Engineer: The target is a bacterial MarR family winged helix-turn-helix transcriptional regulator: MNIGIKICATAKTIYQHLNKSFLDLNITPEQWIVLNTLCKSPKISQKELSELTQKDQNTIKAIVDKLVVKDLVIRKTNQNDKRAFILSPTKKAKELALICTKIDNIMLDKILSVFKNKNELDYFINKLDNIQKSIENERN

The starting design is a 66-residue minibinder: SLRERIRELVGEMDELDEAMAAVKEAIREAGGGGARAELERRLQALKEEYASTLAQAIEAQKRLQQ

Backbone model:
């Protein structure tokens, strides 16, 4: 099994296990990533949220639209720019986040347990970043 | 109320998080041998209690959303 397939299979395993718990709460792992980011950094634009999550703005818009429908995110008018909206989590979202954070932490602990220490983890993350750059790095 | 029960379960998980952090630190300091093995069993028991408490919190939250 080549390394690329192994990475994809690992990501699928993580997603499937997270989704089992999140499905009961009517939220997907992708929606949770965005919601959690907004809980930690409230009152930000979709562009800022796109930058923080490293997701393109169309993907962020689609996820935010679903979160708004679920009453987990609200859009408020930006007082300094009436054409822009500021995103904030609702009280419902903050309550849900307490539980989702615990689910996420269990998975994170399982992943971290395979690493000797923080330096080994940081090295692994750096390699993942470099792989992404290598694939995306074409003549500009 | 369901909200009150959820807050109690989250509070219990917060206490378990603290206990697990303390045991993980003790494991790092123990080095090896029987003391480490016993601490690792303690950590596993705490993880199982955490998972059980979380399952209860998820069920309560699910009911609240209905």
């Amino acid at each position: 099994m080549n390394i690329g397939i192994k990475i994809c299979a690992t990501a699928k395993t993580i997603y499937q296990h997270l989704n089992k718990s999140f499905l009961d709460l009517n939220i997907t792992p992708e929606q949770w990533i965005v919601l959690n980011t907004l809980c930690k950094s409230p009152k930000i634009s979709q562009k800022e949220l796109s930058e923080l999550t490293q997701k393109d703005q169309n993907t962020i818009k689609a996820i935010v639209d679903k979160l708004v429908v679920k009453d987990l995110v609200i859009r408020k008018t930006n007082q300094n720019d009436k054409r822009a909206f500021i995103l904030s989590p609702t009280k419902k979202a903050k309550e849900l986040a307490l539980i989702c954070t615990k689910i996420d932490n269990i998975m994170l602990d399982k992943i971290l347990s395979v690493f000797k220490n923080k330096n080994e983890l940081d090295y692994f993350i750096n390699k993942l970043d470099n792989i992404q750059k290598s694939i995306e790095n074409e003549r500009n | 109320s369901l909200r009150e029960r959820i807050r109690e379960l989250v509070g219990e998980m917060d206490e378990l998080d603290e206990a697990m952090a303390a045991v993980k630190e003790a494991i790092r300091e123990a080095g090896g041998g029987g003391a480490r093995a016993e601490l690792e069993r303690r950590l596993q028991a705490l993880k199982e209690e955490y998972a059980s408490t979380l399952a209860q919190a998820i069920e309560a939250q699910k009911r609240l959303q209905q």

Where do they meet?

Analyst: On a helical surface of the target, where Leu25, Leu96, Leu98, Ile99, Ile103 and Ile106 offer hydrophobic packing to binder helices 1 and 2. The target's Asp24, Glu95, Lys102 and Asp109 supply salt bridges. All structures and binding changes here are computed for each variant, not measured. Each mutant is compared with the parent sequence, the best design so far.

Engineer: What happens with Leu54 to Phe and Lys62 to Asn, in binder helix 2?

Analyst: Predicted affinity falls sharply. Phe54 meets the same target residues as leucine, while Asn62 trades a salt bridge with target Asp24 for a hydrogen bond to its backbone. The bridges to target Asp109 also disappear. Either added bulk or lost charge could be responsible, and neither mutation is kept.

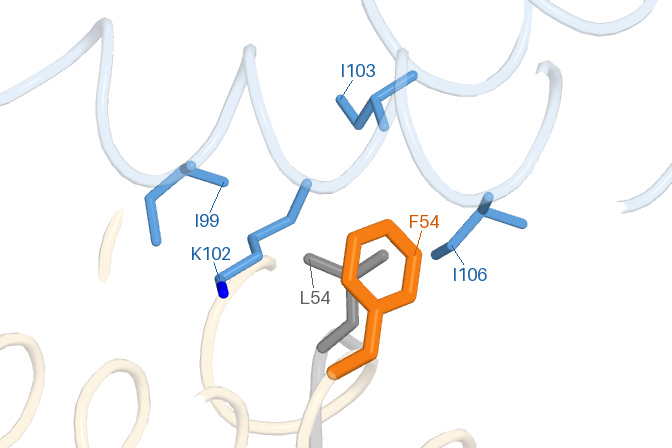
Leu54 to Phe beside target Ile99, Lys102, Ile103 and Ile106, with the old side chain gray, the new one orange and target residues blue. Dashes in these pictures mark polar contacts in a single prediction; only those that persist from model to model count as bonds in the text.

Engineer: And Tyr50 to Glu, on the same helix?

Analyst: This mutant is predicted to bind better and becomes the parent sequence. Tyrosine rests against target Lys102 and Ile106, whereas glutamate hardly reaches them, so contacts alone don't explain the gain. Removing a bulky ring or placing negative charge near the lysine may help.

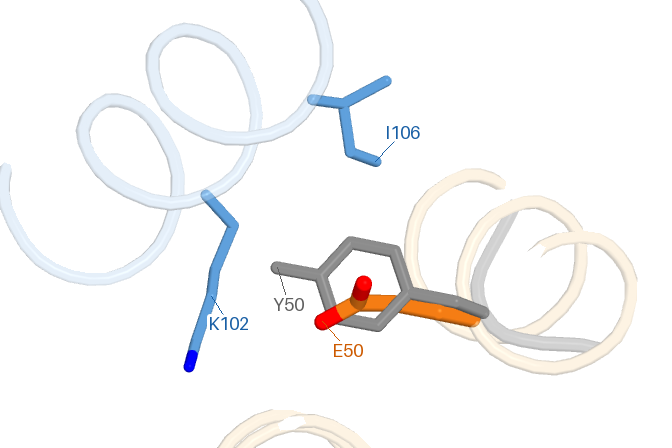
Tyr50 to Glu, with target Lys102 and Ile106.

Engineer: What about Arg3 to Glu in helix 1, with Lys62 to Glu?

Analyst: The pair is computed to be strongly unfavorable and is dropped. Both positions lose salt bridges: Glu3 only grazes target Glu95, and Glu62 puts a negative charge beside target Asp24, which probably repels it.

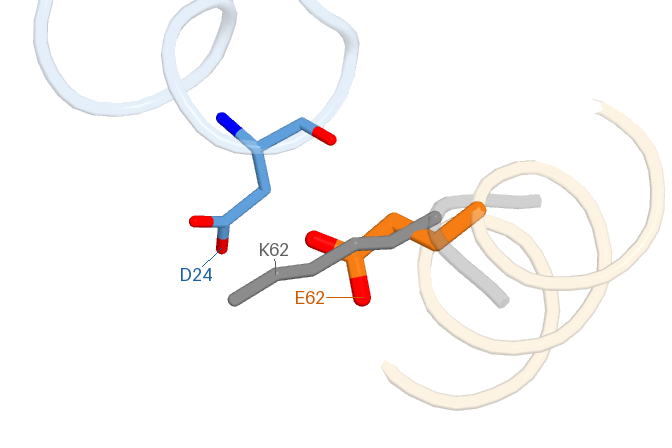
Lys62 to Glu, with target Asp24.

Engineer: How does Leu54 to Met fare?

Analyst: It is predicted to bind worse, so leucine stays. Methionine still touches target Lys102 and Ile103 but loses Ile106, and the salt bridges from binder Lys24 and Lys62 vanish. Leucine's branched shape may seat the helix better.

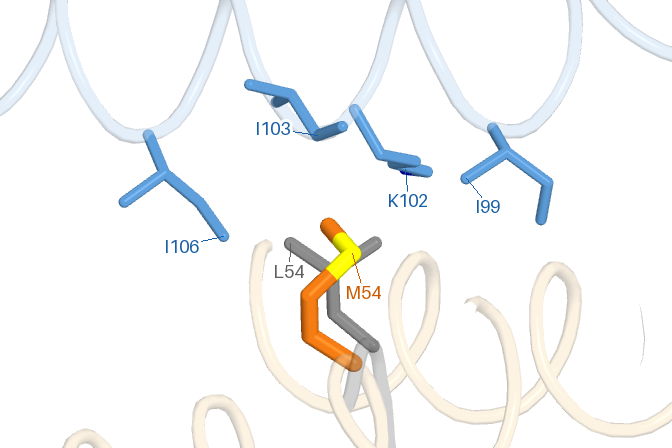
Leu54 to Met, with target Ile99, Lys102, Ile103 and Ile106.

Engineer: What does Gln61 to Trp do, near the end of helix 2?

Analyst: Predicted affinity rises, and the mutation is carried forward. Tryptophan retains glutamine's contacts with target Leu25, Leu96 and Ile99 and adds Lys92 and Glu95. Binder Gln65 also gains a hydrogen bond to that lysine. The broad ring plausibly covers this largely nonpolar patch well enough to offset some packing lost by binder Leu54 and Ile58.

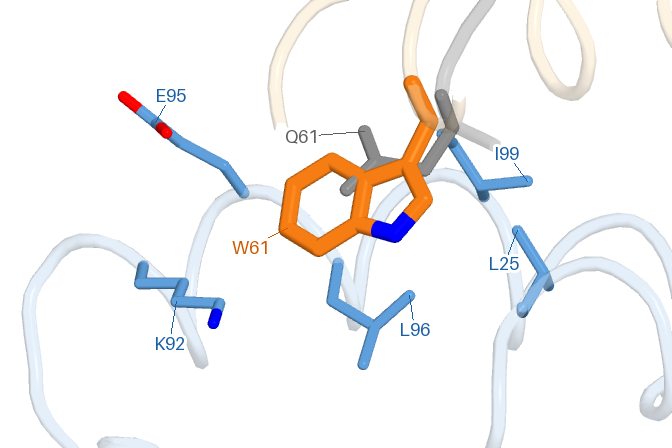
Gln61 to Trp, with target Leu25, Lys92, Glu95, Leu96 and Ile99.

Engineer: And Ala57 to Gly with Lys62 to Thr, both in helix 2?

Analyst: Together they are predicted to destabilize the complex, so both are discarded. Position 57 only brushes target Ile99 either way, but glycine tends to weaken helices. Threonine gives up the salt bridge and packing with target Asp24. The effects can't be separated.

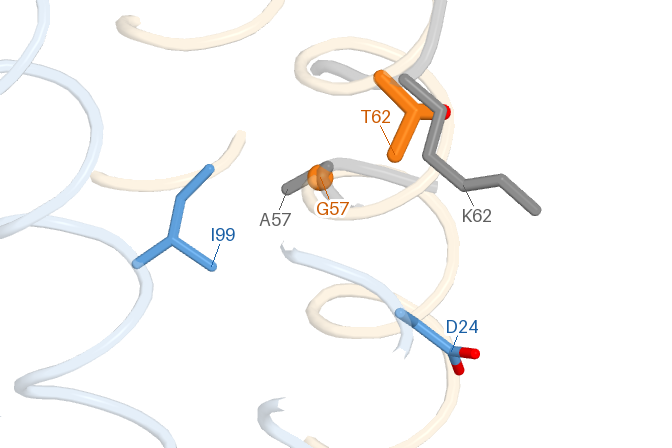
Lys62 to Thr and Ala57 to Gly, with target Asp24 and Ile99.

Engineer: What about Arg3 to Lys with Glu50 to Leu?

Analyst: Predicted affinity is about the same, and the parent sequence stands. Lys3 lacks arginine's bridge to target Glu95, while Leu50 settles against target Ile106. A loss and a gain may cancel, or both may matter little.

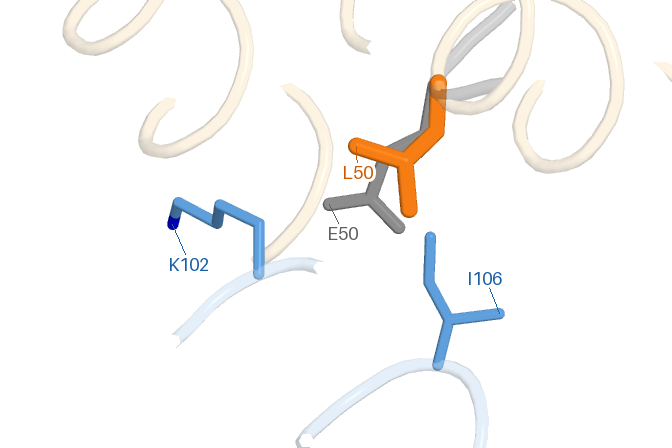
Glu50 to Leu, with target Lys102 and Ile106.

Engineer: How about Ile58 to Phe, in helix 2?

Analyst: It is predicted to bind far worse and is not kept. Isoleucine lies against target Leu25, and the ring additionally reaches Ile99 and Ile103, but binder Lys62 loses its bridge to target Asp24. The extra bulk may shift the helix, so wider contact need not mean a better fit.

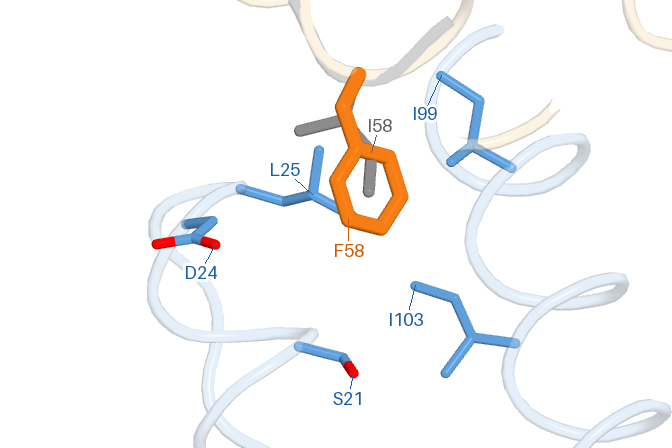
Ile58 to Phe, with target Ser21, Asp24, Leu25, Ile99 and Ile103.

Engineer: And Glu50 to Val?

Analyst: That is computed to be roughly neutral, so glutamate remains. Valine makes closer contact with target Ile106, but this nonpolar packing brings no clear predicted benefit here.

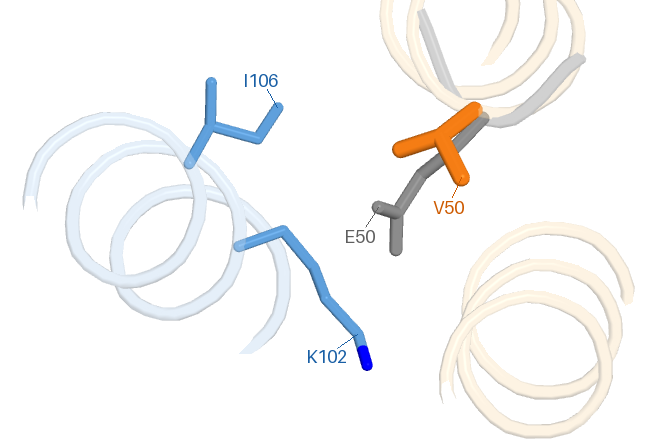
Glu50 to Val, with target Lys102 and Ile106.

Engineer: What comes of Arg3 to Glu with Asp17 to Glu, both in helix 1?

Analyst: Predicted affinity hardly moves, and neither is adopted. Glu3 loses the bridge to target Glu95, while the longer Glu17 keeps its bridge to target Lys102 and adds packing there. Unless Glu17 masks a cost, this suggests that Glu62 caused most of the damage in the earlier double charge reversal.

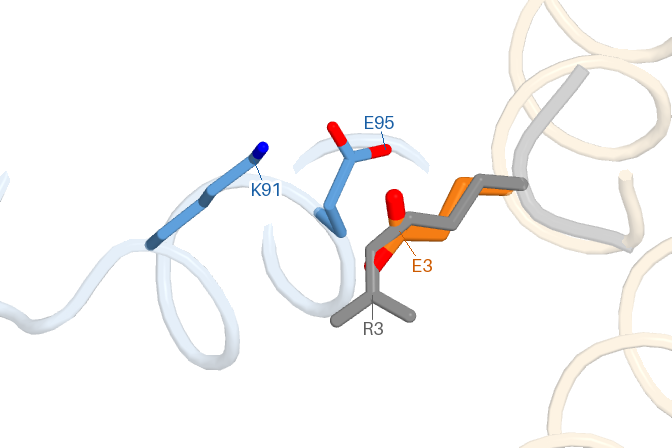
Arg3 to Glu, with target Lys91 and Glu95.

Engineer: What about Met13 to Leu in helix 1, with Trp61 to Met?

Analyst: The combination is computed to be unfavorable and is set aside. Both new side chains keep the same target neighbors, but binder Gln65 loses its hydrogen bond to target Lys92. Methionine may cover the patch less fully than tryptophan, although Leu13 could also contribute.

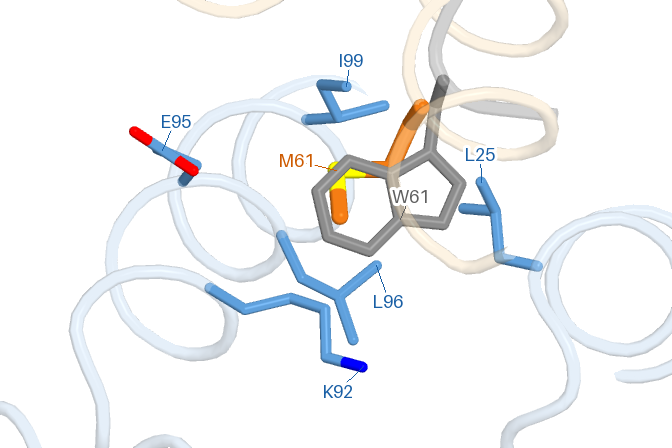
Trp61 to Met, with target Leu25, Lys92, Glu95, Leu96 and Ile99.

Engineer: And Met13 to Tyr?

Analyst: Predicted affinity drops steeply, so methionine stays. Tyrosine still lies against target Lys102, but binder Asp17 and Lys24 lose their bridges to target Lys102 and Asp109, and binder Leu54 leaves target Ile103. The rigid ring may wedge the surfaces apart.

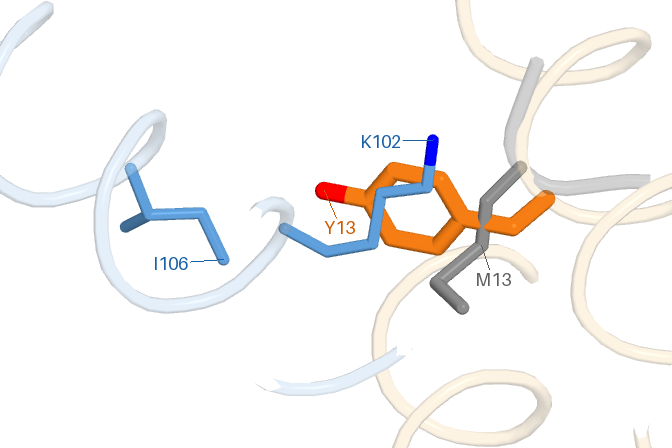
Met13 to Tyr, with target Lys102 and Ile106.

Engineer: What do Lys47 to Arg and Lys62 to Arg do, in helix 2?

Analyst: They are predicted to stabilize the complex, and both enter the parent sequence. Lys47 has no lasting target contact by this stage, whereas Arg47 bridges to target Asp109. Arg62 preserves the bridge to target Asp24, and binder Glu50 and Leu54 gain packing on target Ile106. Arginine's reach and broad charged group may suit these acids, though neither mutation can be credited alone.

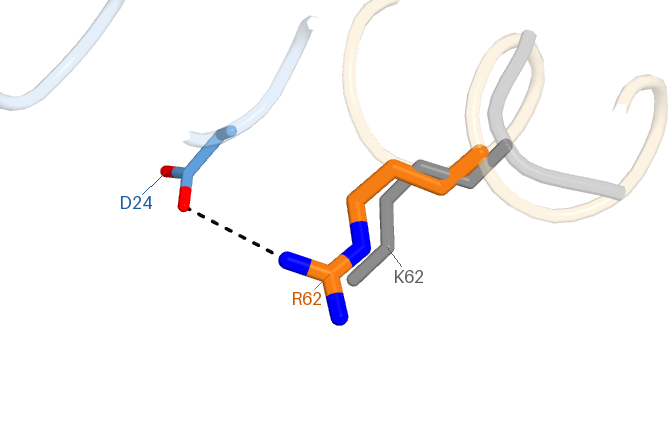
Lys62 to Arg, with target Asp24.

Engineer: How does Met13 to Gln fare?

Analyst: It is computed to be highly unfavorable and is rejected. Both side chains contact target Lys102, so the contacts don't explain it. Considering tyrosine too, this position may need something both slender and nonpolar beside the lysine's hydrocarbon stem.

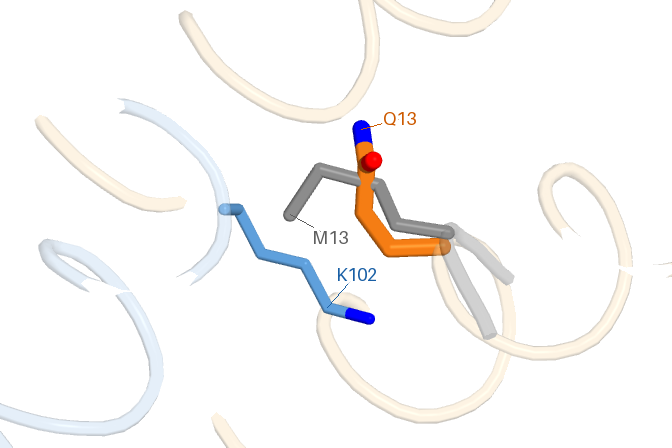
Met13 to Gln, with target Lys102.

Engineer: And Glu49 to Arg with Trp61 to Tyr, in helix 2?

Analyst: This mutant is predicted to bind worse, leaving the parent sequence unchanged. Position 49 has no persistent target contact in either form. Tyr61 keeps target Leu25, Leu96 and Ile99 but loses Lys92 and Glu95, making the smaller ring the likelier cause, though it isn't isolated.

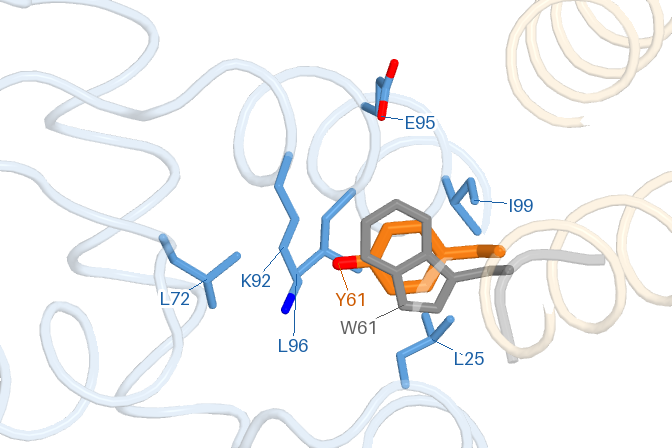
Trp61 to Tyr, with target Leu25, Leu72, Lys92, Glu95, Leu96 and Ile99.

Engineer: What about Asp17 to Glu with Glu50 to Leu?

Analyst: The pair is computed to be favorable and is carried forward. Glu17 keeps the bridge to target Lys102, packs against it and adds a hydrogen bond to target Asn105. Leu50 touches target Ile106 as glutamate does, but offers a nonpolar partner. Each appears earlier in a neutral pair, so their value may depend on the accompanying mutations.

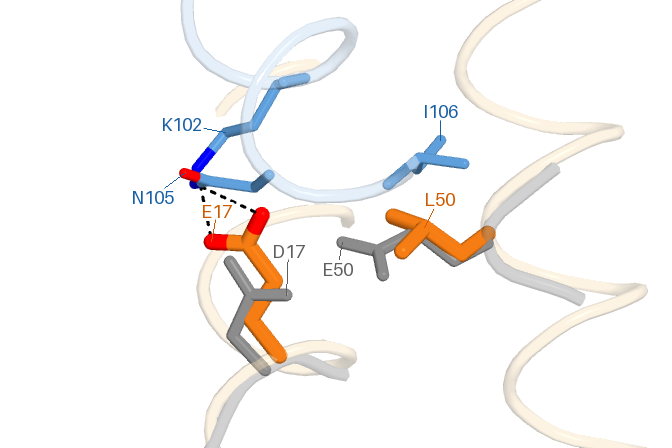
Asp17 to Glu and Glu50 to Leu, with target Lys102, Asn105 and Ile106.

Engineer: And Glu17 to Thr?

Analyst: Predicted affinity falls, so glutamate is retained. Threonine loses the contacts with target Lys102 and Asn105, presumably because it is short and uncharged.

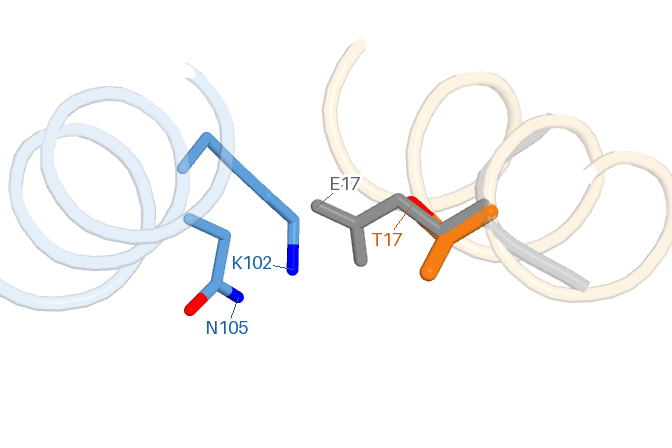
Glu17 to Thr, with target Lys102 and Asn105.

Engineer: Which design is best overall?

Analyst: The one carrying Asp17 to Glu, Lys47 to Arg, Tyr50 to Leu, Gln61 to Trp and Lys62 to Arg. It is predicted to bind far better than the start, with a confidently modelled interface: SLRERIRELVGEMDELEEAMAAVKEAIREAGGGGARAELERRLQALREELASTLAQAIEAWRRLQQ

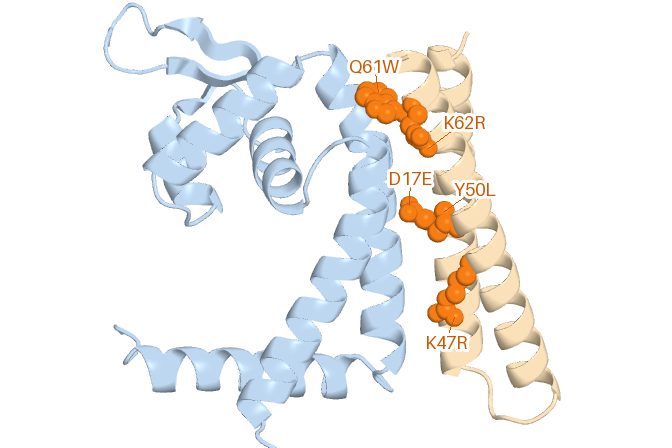
The final complex, with the target pale blue, the binder pale orange and side chains that differ from the start as orange spheres.

Engineer: So what does this target want from a binder?

Analyst: The predictions favor closely fitted nonpolar packing bordered by complementary charges. On the binder, that means tryptophan at 61 over target Leu25, Leu96 and Ile99, branched aliphatic residues at 54 and 58, and methionine at 13 beside target Lys102. They also favor glutamate at 17, reaching target Lys102 and Asn105, and positive side chains at 47 and 62 near target Asp109 and Asp24, although Arg62 only packs there in the final model. Binder position 3 seems more forgiving, and 50 accepts leucine, valine or glutamate in place of tyrosine.

The predictions argue against tyrosine or glutamine at 13, threonine at 17, methionine at 54 and phenylalanine at 58. From paired mutations only, they also discourage phenylalanine at 54, shrinking Trp61 and removing the positive charge at 62.